# A helical minibinder against clostridial thioredoxin

A tryptophan just ahead of the Cys-Gly-Pro-Cys redox motif marked one end of the binding site on the target, a thioredoxin from Clostridia. The binder was a helical miniprotein of 90 residues. All structures and effects described here came from computational models, and none was checked in the laboratory.

Target sequence: MAITHLKTSEFDQAVNAGEDLVVVDFFATWCGPCKMLSPVVERMAETYKDVHFYKVDIDEEPELAERFRVMSVPTLIYLKKGQVLDKSIGVVSPAEMENTINKLK

Starting binder sequence: SELERDLESYFYAQPLAKVFYEQFREQARKTKSPKKRRQLLELAEDFKKFKDETKEIFRRGEFKSLKDLVREMMRVLNQHWAEYLRIMRQ

Structure prediction before any mutation:
Amino acid sequence: MAITHLKTSEFDQAVNAGEDLVVVDFFATWCGPCKMLSPVVERMAETYKDVHFYKVDIDEEPELAERFRVMSVPTLIYLKKGQVLDKSIGVVSPAEMENTINKLK
Amino acid sequence: SELERDLESYFYAQPLAKVFYEQFREQARKTKSPKKRRQLLELAEDFKKFKDETKEIFRRGEFKSLKDLVREMMRVLNQHWAEYLRIMRQ
């Protein structure tokens, strides 16, 4: 299942839509680890249909990277109602990602 | 089950470690900076030692908790990736 890429102009509407957990994967195309994380995010999106997943390319959307102080990729930002609940910097295992989702959703 | 999730995470971390190692060495080969090349090769060698050790630890079952082994693997992966990004920004 393909994950929607967000542009800066679309971001607030997406992360403020409803009360469900939102997970945003900040990535870059030169980032090998980001490519390894993508299928994990896709599987989580398939498993947790009550959680909304998005991707942001930090090179295409530098304003979002700055706003969330994304200094490295990959970075996962977890939100509810537009409020940041957690920030995961670097690579995470599938088990760690799933644990965080279950804690916050 | 928790064991199945932890095994999945271990078998995710091992190929990821290989991707890191290969990326460090490829960038060392490509860079025109002798300083960056040395730093990247040292980083790759330190990481190879860790990667090989964790594979042996898993093979021998010399861990109290697979979850903790995976957490340590991910911690070291992230430390090396952060250092890689620092080197590349020089």
């Amino acid at each position: 299942m393909a994950i929607t890429h967000l542009k800066t102009s679309e971001f607030d509407q997406a992360v403020n839509a409803g009360e469900d957990l939102v997970v945003v994967d900040f990535f870059a195309t030169w980032c090998g680890p980001c490519k390894m994380l993508s299928p994990v995010v896709e599987r989580m999106a398939e498993t947790y249909k009550d959680v909304h997943f998005y991707k942001v390319d930090i090179d295409e959307e530098p304003e979002l990277a700055e706003r969330f102080r994304v200094m490295s990729v990959p970075t996962l930002i977890y939100l509810k109602k537009g409020q940041v609940l957690d920030k995961s910097i670097g690579v995470v295992s599938p088990a760690e990602m799933e644990n965080t989702i279950n804690k916050l959703k | 089950s928790e064991l199945e999730r932890d095994l999945e995470s271990y078998f995710y971390a091992q190929p990821l470690a290989k991707v890191f190692y290969e990326q460090f060495r490829e960038q060392a080969r490509k860079t025109k900076s002798p300083k960056k090349r040395r730093q990247l090769l040292e980083l790759a060698e330190d990481f190879k030692k860790f990667k090989d050790e964790t594979k042996e630890i898993f093979r021998r079952g010399e861990f109290k908790s697979l979850k903790d082994l995976v957490r340590e693997m991910m911690r070291v992966l992230n430390q090396h990736w952060a250092e890689y990004l620092r080197i590349m920004r020089q």

The site ran from target Trp30 past Pro33 and Met36 to the Gly90–Ser93 loop and the helix beginning at Pro94. The binder faced it with helices 1 and 3. Each step mutated the template, meaning the best design up to that point, and was judged against it.

## Step 1: S9D and Q23E

In binder helix 1, Ser9 hydrogen-bonded to the backbone of target Ala95, while Gln23 grazed target Trp30, Gly32 and Pro33. With both made acidic, predicted binding was improved, and the variant became the template.

Asp9 kept the backbone bond, added one to target Ser93 and packed against both residues. Glu23 found no lasting partner, and binder Arg5 lost its salt bridge to target Glu98. A carboxylate plausibly suited the start of the target helix, where backbone amides offer hydrogen bonds.

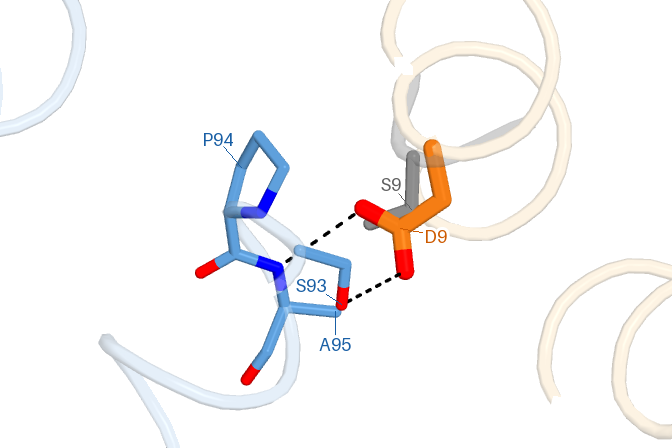
S9D beside target Ser93, Pro94 and Ala95, with the old side chain gray, the new one orange and target residues blue. Each close-up shows one of several predicted models, with close polar atoms joined by dashes; the description keeps to bonds found in a majority of the models.

## Step 2: D9S

Binder Asp9, bonded to target Ser93 and Ala95, returned to serine while Glu23 stayed. Computed binding went down, and the template was kept. Ser9 held only the Ala95 backbone bond, although binder Arg5 regained its salt bridge. In this background aspartate was the better residue, probably because it also engaged Ser93.

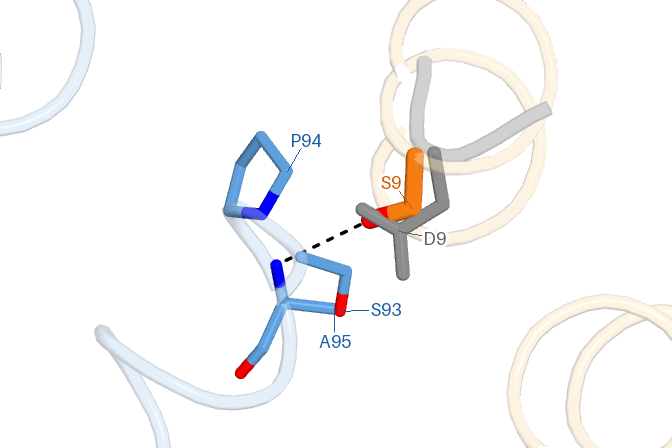
D9S with target Ser93, Pro94 and Ala95.

## Step 3: D9S, E23Q and F47T

The same reversion of binder Asp9 came with mutations of Glu23 and of Phe47 in helix 2, neither of which steadily touched the target. Predicted binding was improved, and all three were carried forward.

Ser9 again bonded only to target Ala95, Gln23 hydrogen-bonded to the backbone of target Trp30 and Gly32, and Thr47 made no stable contact. The new template differed from the starting binder only by F47T, so that mutation accounted for the gain over the start. Its contacts did not explain why, though an indirect effect on helix packing was possible.

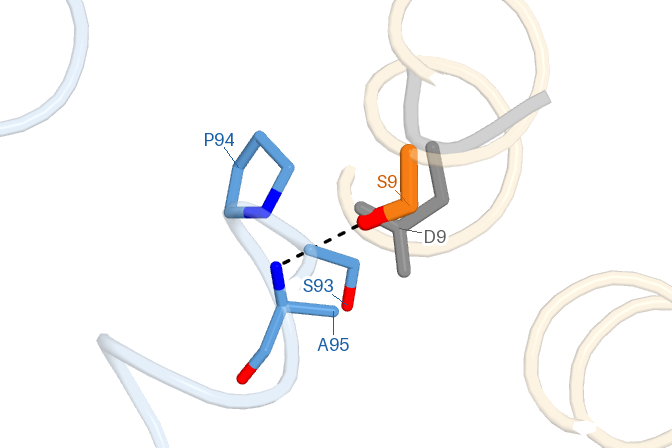
D9S, one of this step's mutations, near target Ser93, Pro94 and Ala95.

## Step 4: D6V and M74W

Binder Asp6 in helix 1 brushed target Ala95, and Met74 in helix 3 lay against target Val91, Val92 and Ser93. Computed binding fell sharply, and the pair was dropped. Val6 had no steady contact. Trp74 kept the methionine's partners and reached target Pro94, but binder Tyr12 lost its contact with target Ser93. The indole may have crowded the tyrosine, though this step did not separate the mutations.

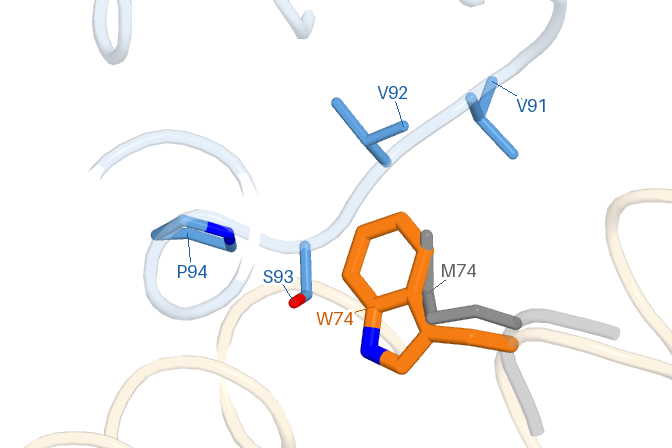
M74W against target Val91, Val92, Ser93 and Pro94.

## Step 5: M74E

Glutamate replaced binder Met74 over target Val91 to Ser93. This was expected to reduce affinity greatly, so methionine stayed. Glu74 hydrogen-bonded to Ser93, including its backbone, but no longer packed on either valine. The polar bonds apparently could not repay the lost hydrophobic contact and the cost of partly burying a charge.

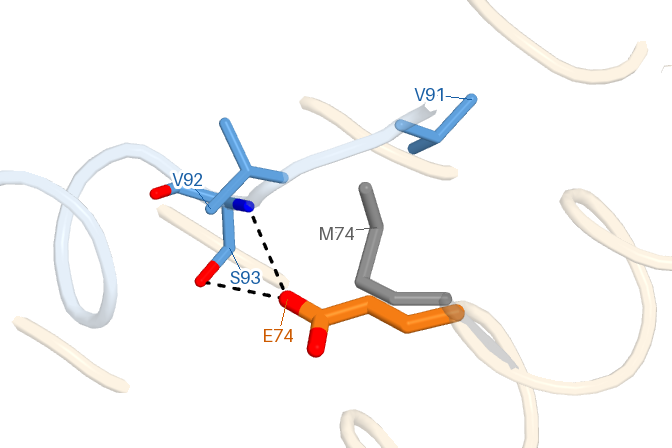
M74E beside target Val91, Val92 and Ser93.

## Step 6: N78V

Asn78 in binder helix 3 rested on target Gly90 and Val91 and hydrogen-bonded to the Val91 backbone. With valine there, predicted binding was strongly reduced, and the template stood. Val78 touched only Val91, and binder Trp81 came away from target Cys31. The exposed loop backbone probably needed a polar partner, which a valine side chain could not supply.

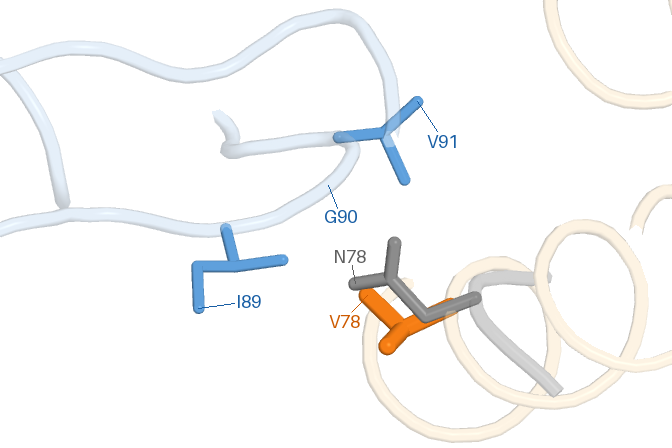
N78V next to target Ile89, Gly90 and Val91.

## Step 7: E8L

Binder Glu8 in helix 1 formed a salt bridge with target Arg43 and leaned on target Pro94. Leucine left predicted binding essentially unchanged and was not adopted. Leu8 kept neither contact, which suggested that the salt bridge added little, as is common for ion pairs exposed to water.

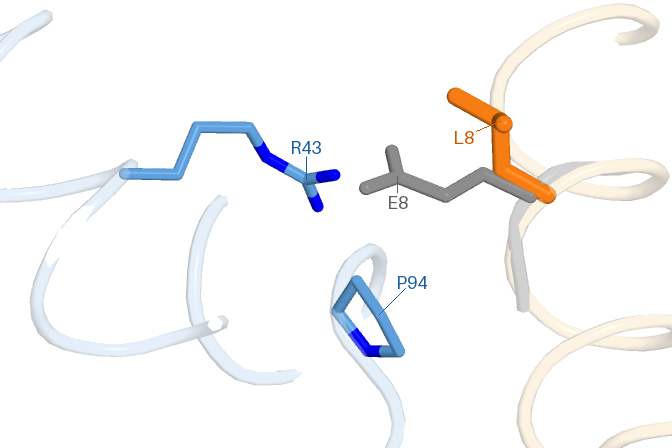
E8L with target Arg43 and Pro94.

## Step 8: R5H, Y12Q and L77A

In binder helix 1, Arg5 paired with target Glu98, and Tyr12 sat among target Met36, Val40, Ser93 and Pro94. Leu77 in helix 3 only skimmed target Val91. Computed binding went down steeply, and the mutations were discarded.

The variant could not be placed reliably on the target, so its contacts were unknown. Removing the aromatic ring from a largely nonpolar patch was a plausible cause, but either other mutation could have contributed.

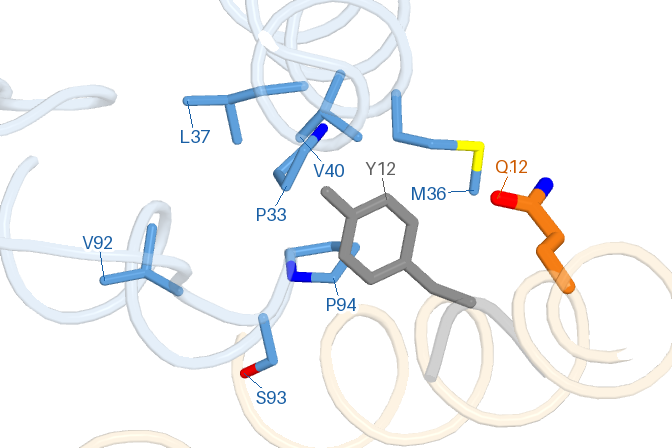
Y12Q, with the variant laid onto the template's pose, among target Pro33, Met36, Leu37, Val40, Val92, Ser93 and Pro94.

## Step 9: F20M

Phe20 in binder helix 1 contacted target Pro33 and Val91. Methionine was expected to enhance affinity, and it entered the template. Met20 touched only Pro33, so added contact did not explain the gain. A slimmer, flexible side chain may have fitted more easily against the proline while staying hydrophobic.

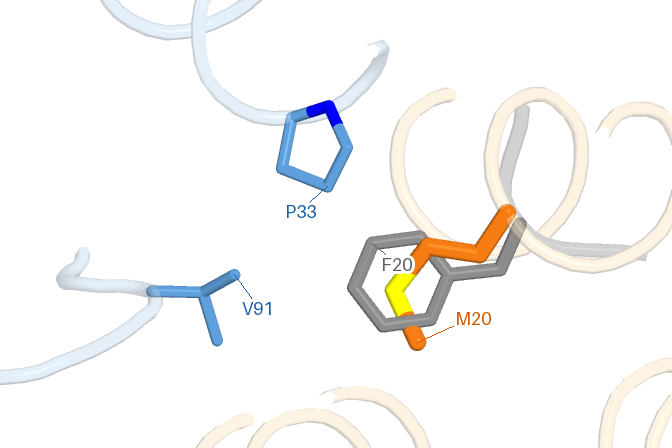
F20M beside target Pro33 and Val91.

## Step 10: M74W

Binder Met74, still on target Val91, Val92 and Ser93, became tryptophan, this time alone. Predicted binding was reduced, and the template kept methionine. As in step 4, Trp74 reached target Pro94 while binder Tyr12 lost target Ser93, consistent with crowding. The drop was smaller than before, hinting that D6V had also cost something, although the templates differed.

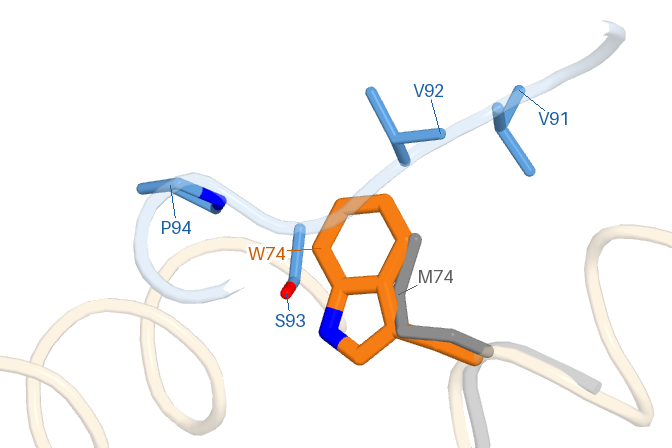
M74W as a single mutation, with target Val91, Val92, Ser93 and Pro94.

## Step 11: L77Y

Leu77 in binder helix 3 had only marginal contact with target Val91. Tyrosine sent computed binding far down and was rejected. No dependable bound arrangement emerged, leaving no contacts to interpret. The larger, more polar ring may have disturbed the packing of the binder's helices or their seating on the target.

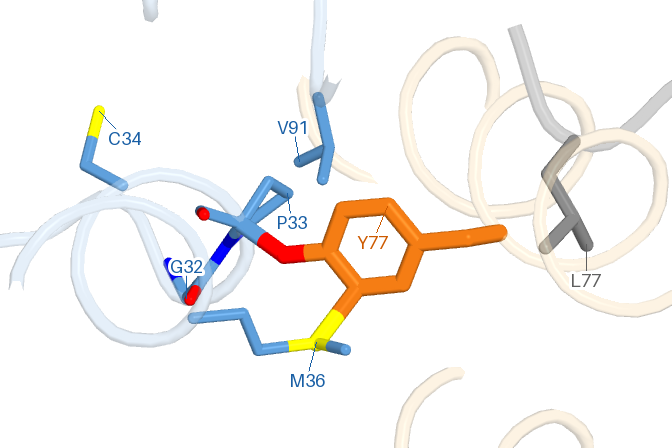
L77Y near target Gly32, Pro33, Cys34, Met36 and Val91.

## Step 12: S9D, Q23E and M74F

Binder Ser9 bonded to the target backbone at Ala95, Gln23 did so at Trp30 and Gly32, and Met74 covered target Val91 to Ser93. After all three were mutated, predicted binding was about the same, and the template remained.

Asp9 again added a bond to target Ser93, but Glu23 kept only the Gly32 bond and Phe74 lost Val91. Binder Tyr12 gained backbone bonds to target Met36 and Leu37, while binder Met20 left target Pro33. Gains and losses may have cancelled.

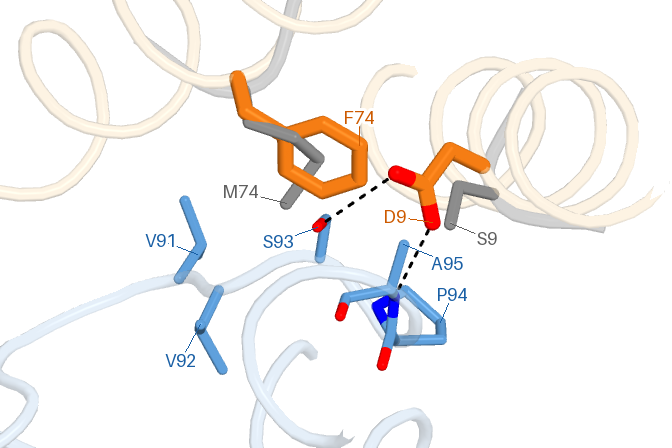
M74F and S9D along target Val91 to Ala95.

## Step 13: Y10F

Tyr10 in binder helix 1 had no persistent contact with the target. Computed binding hardly moved when its hydroxyl was removed, and the mutation was not kept. Phe10 had no steady contact either, so the hydroxyl seemed unimportant to the interface.

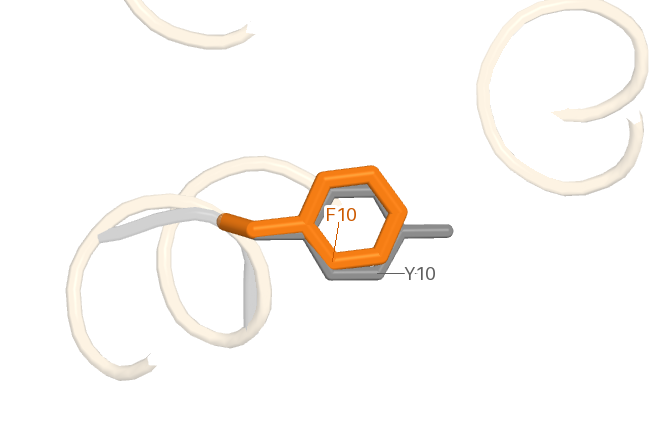
Y10F, with no target residue near enough to be drawn.

## Step 14: M20W and Q23M

Binder Met20 rested on target Pro33, and Gln23, a helical turn away, bonded to the backbone of target Trp30 and Gly32. The double mutation was expected to reduce affinity substantially and was set aside.

Trp20 touched target Pro33 and Val91, while Met23 traded the hydrogen bonds for packing on Pro33. Binder Pro15 lost contact with target Met36, and binder Leu16 with Pro33. Excess bulk at position 20, the missing bonds at 23, or both could have been responsible.

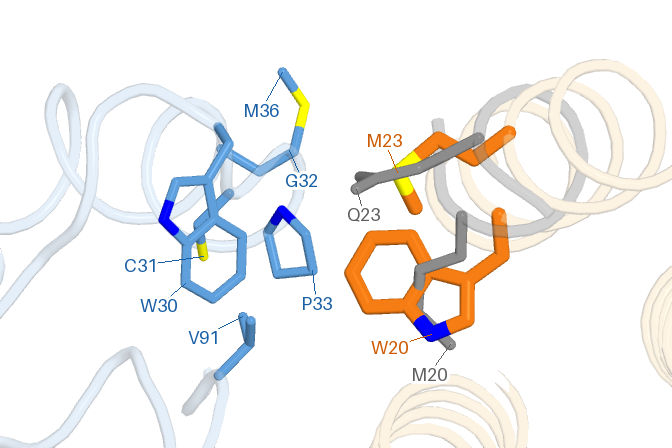
Q23M and M20W around target Trp30, Cys31, Gly32, Pro33, Met36 and Val91.

## Step 15: R5M and L16V

In helix 1 of this template, Arg5 lay against target Glu98, and Leu16 spanned target Pro33, Met36 and Val91. Predicted binding was effectively unchanged, so neither mutation was retained. Met5 packed along target Pro94, Ala95 and Glu98, whereas the shorter Val16 reached only Met36. Binder Tyr12 picked up contacts with target Val91 and the Val92 backbone. These additions perhaps made up for what valine gave away.

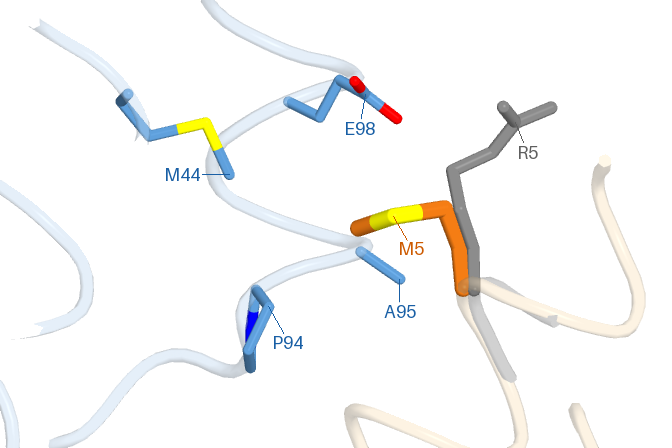
R5M with target Met44, Pro94, Ala95 and Glu98.

## Step 16: Y12K and L16R

Binder Tyr12 and Leu16 together covered target Pro33, Met36, Val40, Val91, Ser93 and Pro94. With both made basic, computed binding dropped by a wide margin, and the template stayed. Neither Lys12 nor Arg16 held a steady contact, and the binder took a different pose. The mostly nonpolar surface probably could not accommodate the charges, though their separate effects were unresolved.

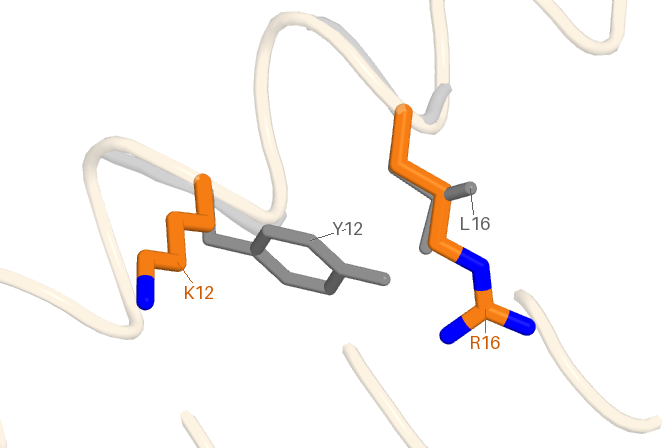
Y12K and L16R, with the old binder laid onto the new pose and no target residue close enough to be drawn.

## Step 17: E8A, Y12W and W81T

Binder Glu8 paired with target Arg43, and Tyr12 occupied the patch around target Met36 and Pro94. Trp81 in helix 3 lay on target Cys31 and Pro33 and hydrogen-bonded to the backbone of target Val73. Predicted binding was greatly reduced, and the variant was not taken forward.

Its placement was too uncertain to assign contacts. Since Glu8 had been replaceable in step 7, suspicion fell on the enlarged ring at position 12, the lost indole at 81, or both.

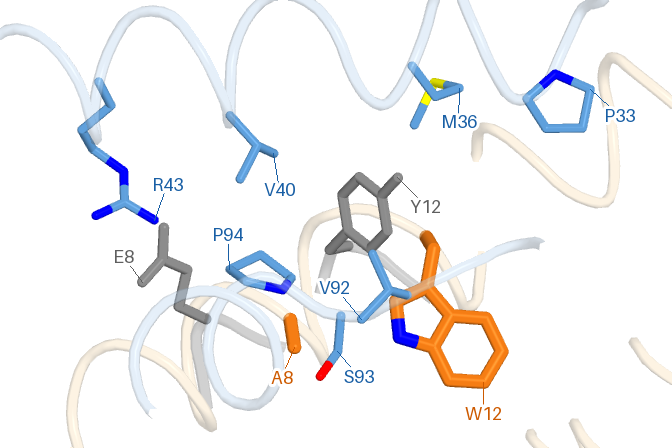
Y12W and E8A, with the variant laid onto the template's pose, near target Pro33, Met36, Val40, Arg43, Val92, Ser93 and Pro94.

## The final design: F20M and F47T

The best design was the template from step 9. It differed from the start only by F20M and F47T, yet its predicted binding was greatly improved and its interface was modelled with confidence.

Final binder sequence: SELERDLESYFYAQPLAKVMYEQFREQARKTKSPKKRRQLLELAEDTKKFKDETKEIFRRGEFKSLKDLVREMMRVLNQHWAEYLRIMRQ

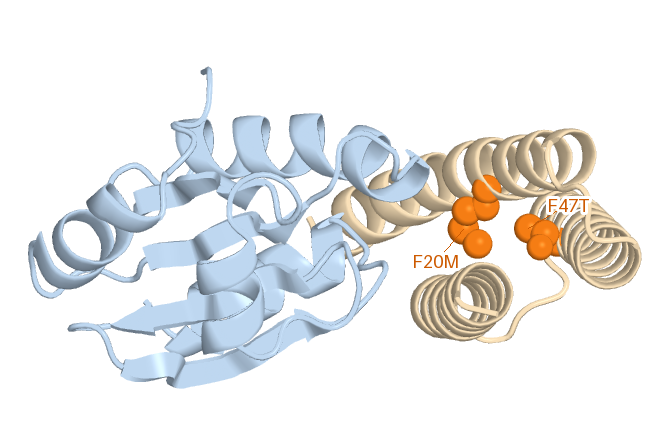
The final complex, with the target pale blue, the binder pale orange and the side chains changed by F20M and F47T as orange spheres.

## What this target wanted from a binder

The predictions favored hydrophobic cover over target Pro33, Met36, Val91 and Pro94, supplied by binder Tyr12, Leu16, Met20 and Met74. Methionine outperformed phenylalanine at position 20, and tryptophan or glutamate at 74. They also favored side chains that hydrogen-bonded to the target backbone, most clearly binder Asn78. Gln23 and Trp81 made such bonds too but, like Tyr12 and Leu16, were mutated only alongside other residues.

Binder Asp9 helped in one background, Thr47 helped without steady target contact, and positions 8 and 10 tolerated change. The models argued against charges on the nonpolar patch, tryptophan at 74, tyrosine in place of Leu77, and loss of the side-chain amide at 78.